Biochemist: The target is L-rhamnose 1-epimerase from Actinomycetes: MRRAGAVIGLRGSAIAEYERYHREVWPDVLAAISAAGIRTYSIYRYGTLLFSYWEYEGTDYEGDLAALDLIPACIEWNALMATLQAPVDGAEQARWLPLPEVFHLDGLRD

The starting minibinder is: SEEMKQLRKQYKTLKRVFYKLINELPDGKETGSMSPKQLEEMEKGIEEVYKEMYEVAEKLIEEREKRAQ

Here is the predicted structure of the unmutated complex.
């Protein structure tokens, strides 16, 4: 199981619209995410910062993400999200910036 | 393959250009010194890059499917 955390900015004028879209993510996008091996995927907002976390189950992380990036519904979804997102302070482009994991605990209390 | 490698490179470049142009769009009413005509031209340019990006993605998908058969 591979874990990934990331951060991206959100345009202040787009907060309500971004959250509205994520209350009902397009079914083809959800199916594509699942088919890529993503098992858990959450996005959190703090002001104009978005933080994502996901867990991947598979054998070729980079390959599965590259294939996900090419799915037509995902291309359309990501292009739409790009109109709402913003660069993190100091970045040149709005993109999900990977974050180093500083702590992890598996379910040790089963 | 060299063809898949070139298509992937082309896609990555077009995607980078697309996202850069999107980031340059004004936020709400903050058009700065950009006229309505300049904004329209910028949006048209973005649409053209998106179309190219999508066409390259289709070629990549098609090439992948040929190799899987």
């Amino acid at each position: 199981m591979r874990r990934a955390g990331a951060v991206i900015g959100l345009r202040g004028s787009a907060i309500a619209e971004y959250e509205r879209y994520h209350r009902e993510v397009w079914p083809d996008v959800l199916a594509a995410i699942s088919a890529a091996g993503i098992r858990t995927y959450s996005i959190y907002r703090y002001g104009t910062l978005l933080f994502s976390y996901w867990e991947y189950e598979g054998t070729d992380y980079e390959g599965d993400l590259a294939a996900l990036d090419l799915i037509p519904a995902c291309i359309e979804w990501n292009a739409l999200m790009a109109t709402l997102q913003a660069p993190v302070d100091g970045a040149e482009q709005a993109r999900w910036l990977p974050l180093p994991e500083v702590f992890h605990l598996d379910g040790l209390r089963d | 393959s060299e063809e898949m490698k070139q298509l992937r490179k082309q896609y990555k470049t077009l995607k980078r250009v697309f996202y850069k142009l999107i980031n340059e769009l004004p936020d709400g009413k903050e058009t700065g010194s950009m006229s309505p005509k300049q904004l329209e031209e910028m949006e048209k340019g973005i649409e053209e890059v998106y179309k190219e990006m999508y066409e390259v993605a289709e070629k990549l998908i098609e090439e992948r499917e040929k190799r899987a058969q």

Every structure and every verdict on binding here comes from computation, not measurement. What does P26G+R64M do to the binder?

Structural biologist: It is predicted to strengthen binding greatly, and becomes the baseline. On binder helix 2, R64 only grazes target A67, while M64 also reaches L70, a nonpolar patch that may suit methionine. On helix 1, position 26 stays at the fringe of target R11, but its neighbours rearrange. Binder N23 takes over hydrogen bonding to R11 from I22 and L25, and binder D27 trades a hydrogen bond with target S13 for a salt bridge with R11. Removing proline may permit this, though neither swap is tested alone.

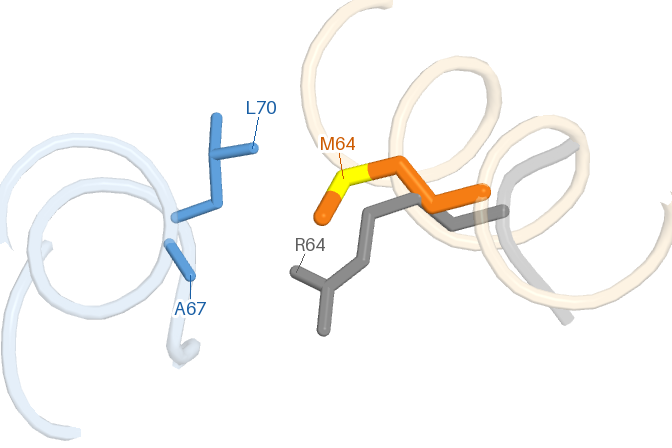
R64M beside target A67 and L70, with the old side chain gray, the new one orange and target residues blue. In every panel, a dashed line is a polar contact in that particular model; the text counts only contacts that most of the models share.

Biochemist: What about K15Y+K20R on that baseline?

Structural biologist: The predicted effect is strongly negative, and the binder can no longer be placed reliably. Binder K15 forms a salt bridge with target D69, which tyrosine cannot replace. Binder K20 has no consistent partner, so the lost charge at 15 is the likelier cause.

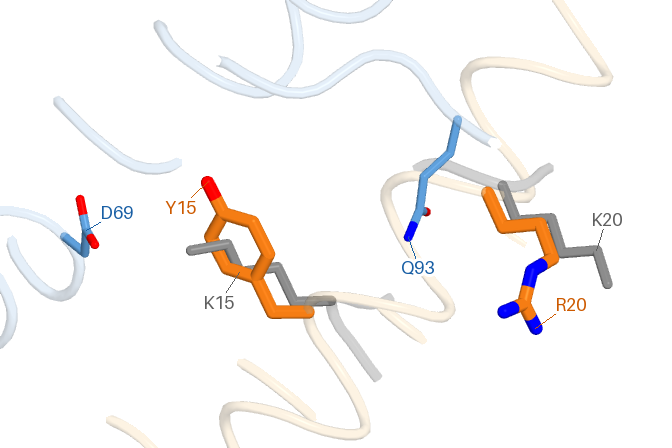
K15Y and K20R with target D69 and Q93.

Biochemist: How does Y50F+A57P fare?

Structural biologist: This mutant is less likely to bind, by the model. Binder F50 retains target I75 and A79 and adds E76, while P57 sits closer than alanine against target L70 and I75. However, binder I61 loses L70. Proline lacks a backbone amide hydrogen and may distort helix 2.

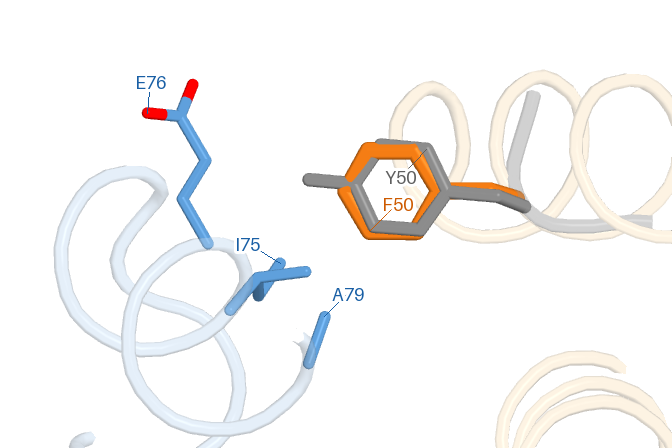
Y50F with target I75, E76 and A79.

Biochemist: And E30I+Y50A?

Structural biologist: It is predicted to be highly deleterious, with no dependable docking arrangement. In the baseline, binder E30 lies along target R11 and pairs with its charge, while binder Y50 covers target I75 and A79. The swaps remove both the acid and the ring, and either loss could matter.

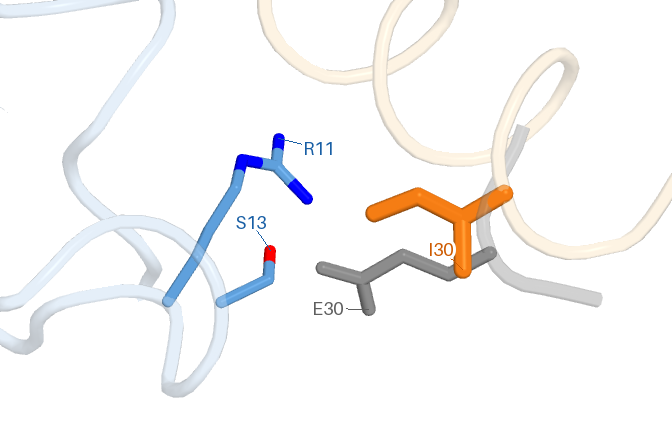
E30I near target R11 and S13.

Biochemist: What happens with D27Y+I61L?

Structural biologist: Binding is predicted to weaken. Binder position 27 goes from a salt bridge with target R11 to a glancing contact. Leucine at 61 still rests against target L70, which makes the missing acid the more plausible explanation.

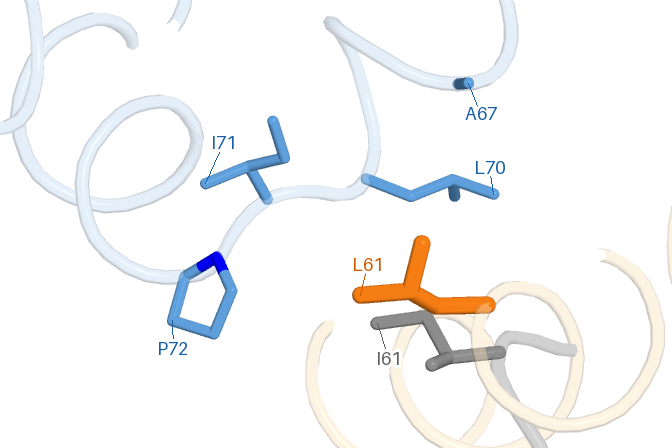
I61L with target A67, L70, I71 and P72.

Biochemist: What does Y11F+A57S do?

Structural biologist: The model makes it much less likely to bind. Without its hydroxyl, binder residue 11 loses a hydrogen bond to the backbone of target D69, although the ring contacts D69, L70 and I75. Binder S57 brings a polar group against L70, and binder Y54 loses I75. Serine may be a poor match for that greasy surface.

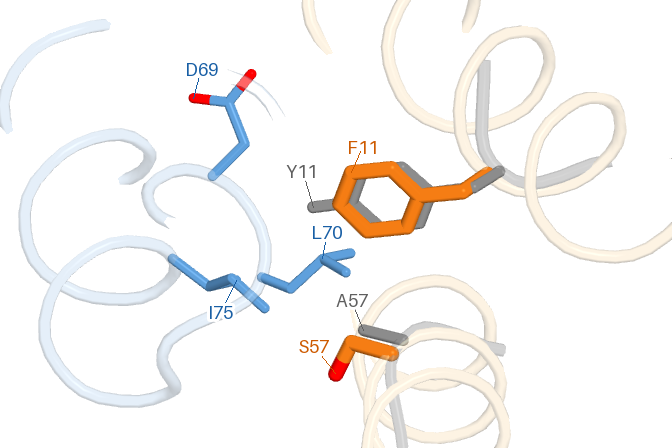
Y11F and A57S with target D69, L70 and I75.

Biochemist: How about K20T+D27W?

Structural biologist: That pair is predicted to weaken binding sharply. Binder T20 merely brushes target Q93. W27 leans on target R11 but cannot form aspartate's salt bridge, and binder N23 loses its hydrogen bonds to the same arginine. Bulk seems a poor substitute for that polar network.

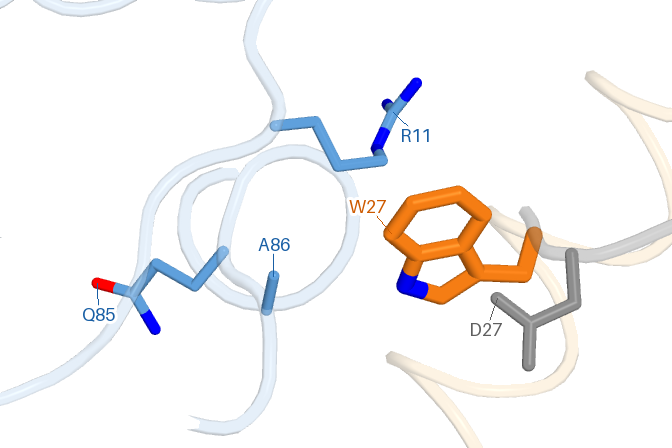
D27W with target R11, Q85 and A86.

Biochemist: And R16Y+A57P?

Structural biologist: The predicted effect is large and negative. Binder R16 has no stable contact in the baseline, whereas Y16 hydrogen bonds to target E92 and, through its backbone, Q93. Yet on helix 2, binder Y50 loses target I75 and binder I61 again loses target L70. Both proline mutants thus point to a disturbed helix.

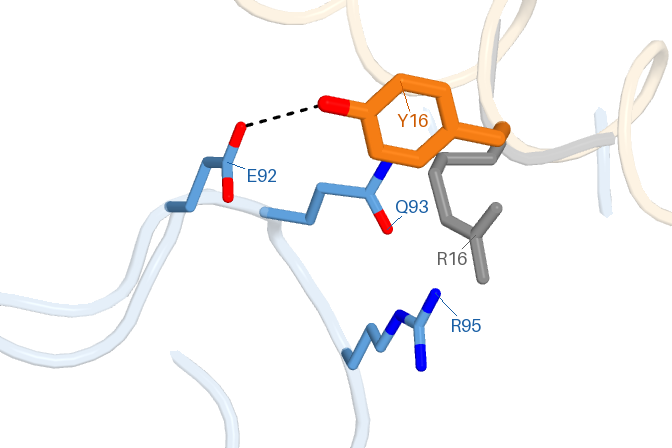
R16Y with target E92, Q93 and R95.

Biochemist: What comes of Y11M+M53F?

Structural biologist: It is far less likely to bind, by the model, which finds no convincing placement. Methionine cannot supply the hydrogen bond from binder Y11 to target D69. Binder M53 only skims target I75, and a rigid ring may not fit there. The two effects cannot be separated.

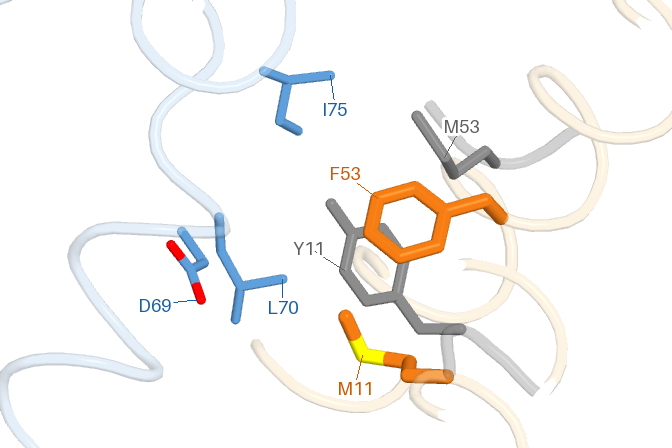
Y11M and M53F with target D69, L70 and I75.

Biochemist: How does Y50L+Y54W compare?

Structural biologist: It is predicted to be strongly deleterious. Binder L50 gives up target A79 and scarcely reaches I75. At 54, tryptophan exchanges target P72 for E76 while keeping I75. The original rings probably match this stretch of target helix better.

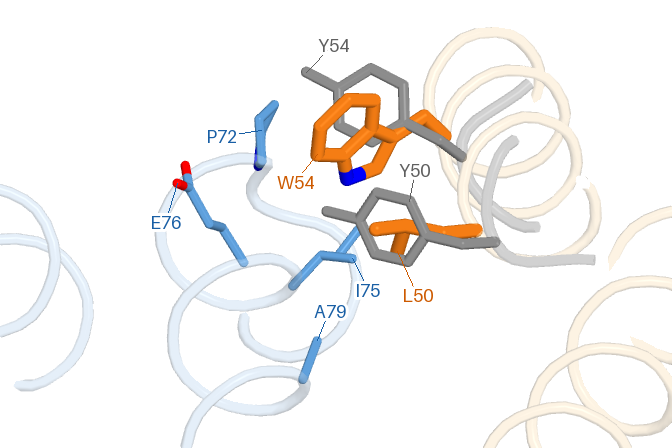
Y54W and Y50L with target P72, I75, E76 and A79.

Biochemist: What about Y11F+G26V?

Structural biologist: This one is predicted to be neutral, so the baseline stays. Binder F11 again loses the hydrogen bond to target D69, while V26 nestles against target R11 and T83, where glycine offers little. Either valine compensates for the missing hydroxyl, or the hydroxyl matters little and A57S drives the earlier drop.

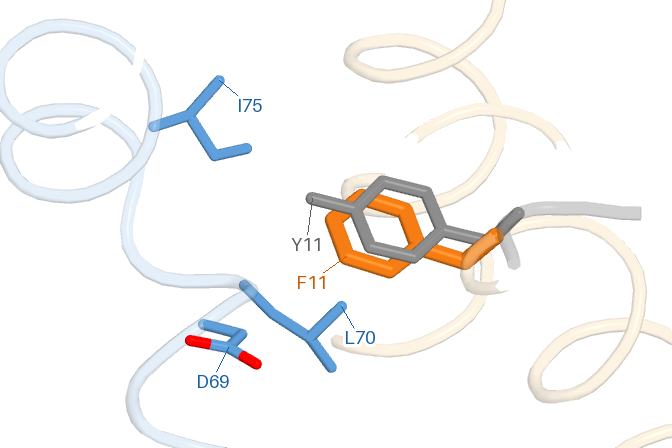
Y11F with target D69, L70 and I75.

Biochemist: And N23D+Y54F?

Structural biologist: It is predicted to be beneficial, and both swaps join the baseline. Binder D23 keeps its backbone hydrogen bond to target R11 and its contact with P87, but trades the side-chain bond to R11 for a salt bridge with target R95. Binder F54 covers target P72 and I75 just as tyrosine does. The new charge pair may help, as may a less polar ring on a nonpolar patch, but neither is isolated.

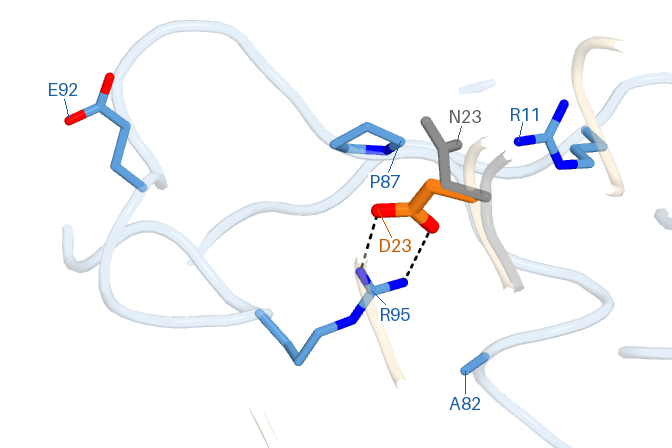
N23D with target R11, P87 and R95 among its neighbours.

Biochemist: From there, what does Y19F+D27N do?

Structural biologist: The predicted effect is negative. Binder F19 keeps target A82 but loses R95, and binder D23 loses its salt bridge to R95 too. N27 holds target R11 by a hydrogen bond instead of a salt bridge. Loosening both arginines at once may explain the decline.

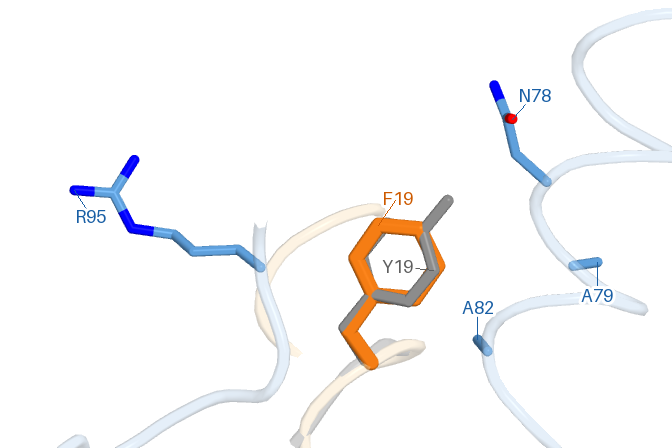
Y19F with target N78, A79, A82 and R95.

Biochemist: What about D27N+A57G?

Structural biologist: Predicted binding weakens greatly, and no trustworthy complex emerges. Asparagine removes a charge facing target R11. Glycine removes the binder methyl group near target L70 and I75, and its flexibility could destabilize helix 2.

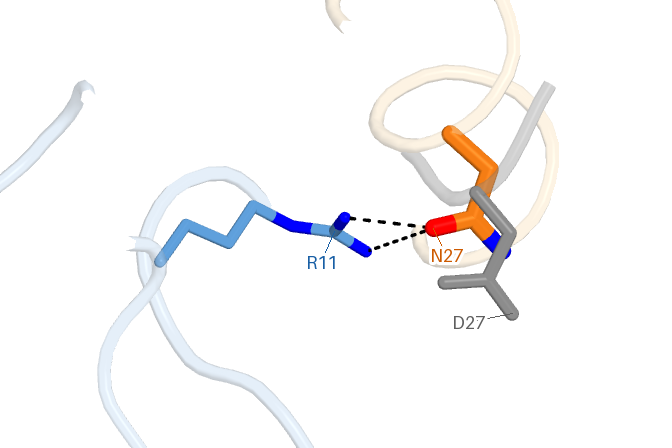
D27N beside target R11.

Biochemist: How does D23R+E30D turn out?

Structural biologist: The model rates it much less likely to bind. Binder R23 reaches target E92 but forfeits the salt bridge with R95, placing a positive charge near two target arginines. The shorter D30 keeps its salt bridge to target R11 and adds a hydrogen bond to S13, yet no longer lies along R11. Repulsion and reduced packing could both contribute.

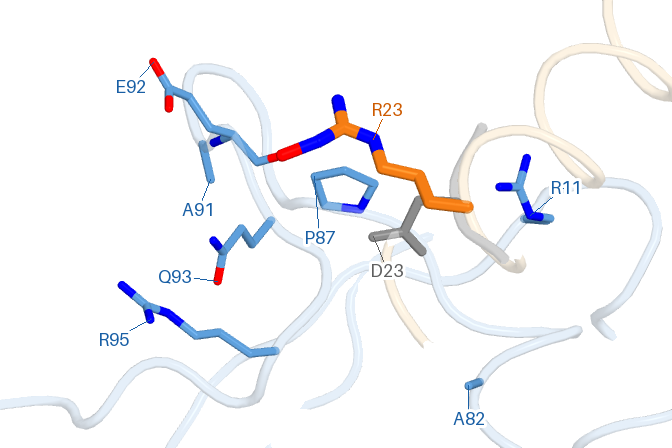
D23R with target residues including R11, P87, E92 and R95.

Biochemist: And D23N+D27N?

Structural biologist: The predicted effect is about neutral, and the baseline is kept. Both binder positions lose their salt bridges, but both asparagines hydrogen bond to target R11. N23 also engages target E92 and Q93, and binder K20 gains a salt bridge with E92. These contacts may offset the losses, so D27N need not be the main culprit in its earlier pairings.

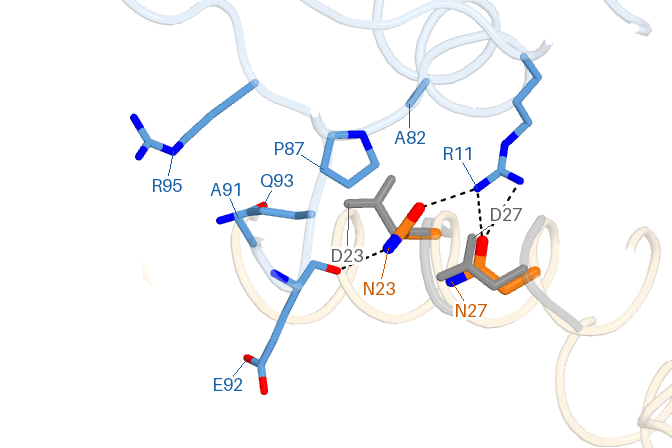
D23N and D27N with target residues including R11, E92, Q93 and R95.

Biochemist: What does D27Y+E30T give?

Structural biologist: It is predicted to be very deleterious, leaving the binder's position uncertain. In the baseline, binder D27 and E30 both form salt bridges with target R11. Removing them together probably leaves that arginine poorly held.

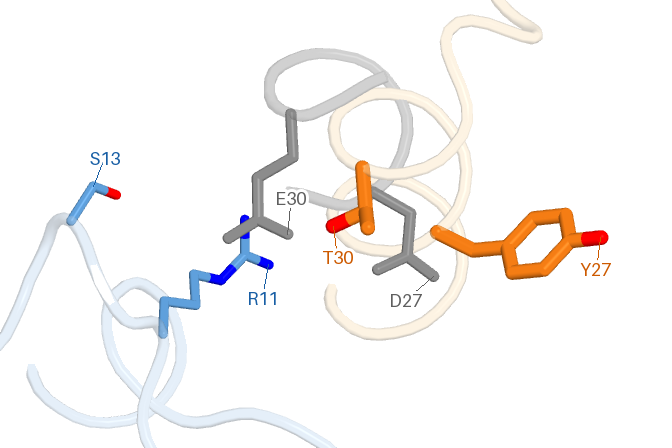
E30T and D27Y with target R11 and S13.

Biochemist: How about M53I+A57I?

Structural biologist: The predicted effect is strongly negative, with no reliable bound arrangement. Binder M53 and A57 make only light contact with target I75, and A57 with L70, so lost contacts hardly explain it. Beta-branched side chains might crowd the interface or strain helix 2.

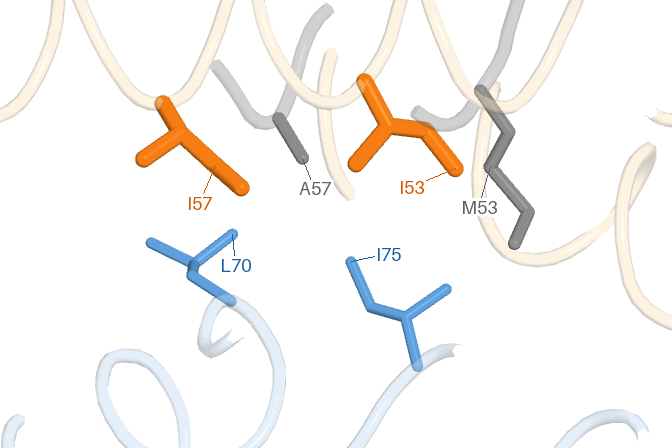
A57I and M53I with target L70 and I75.

Biochemist: Which design comes out best overall?

Structural biologist: The one carrying N23D+P26G+Y54F+R64M, predicted to bind far better than the start and modelled with a confident interface: SEEMKQLRKQYKTLKRVFYKLIDELGDGKETGSMSPKQLEEMEKGIEEVYKEMFEVAEKLIEEMEKRAQ

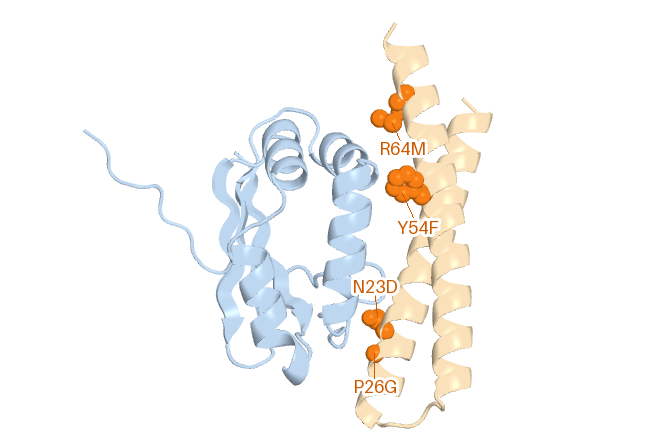
The whole final complex, with the target pale blue, the binder pale orange and side chains that differ from the start as orange spheres.

Biochemist: So what does this target want from a binder?

Structural biologist: The predictions favor polar partners for the target's loop arginines: binder D27 and E30 for R11, and D23 for R95. Asparagines at 23 and 27 together are tolerated, whereas mutants with aromatics at 27, arginine at 23 or replacements for E30 all fare worse.

Along the rest of helix 1, they favor keeping a positive K15 for target D69 and an aromatic ring at 11 against target L70. Binder F18, Y19 and I22 provide hydrophobic cover for target A79, A82 and T83, although 18 and 22 are never varied. Glycine at 26 and methionine at 64 together bring the largest predicted gain.

On helix 2, the predictions favor Y50 and F54 over target P72, I75 and A79, aliphatic L60 and I61 against target L70, and a small alanine at 57. They argue against shrinking 50 or putting proline, glycine, serine or isoleucine at 57. Because every mutant combines swaps, each of these single-position preferences is an inference.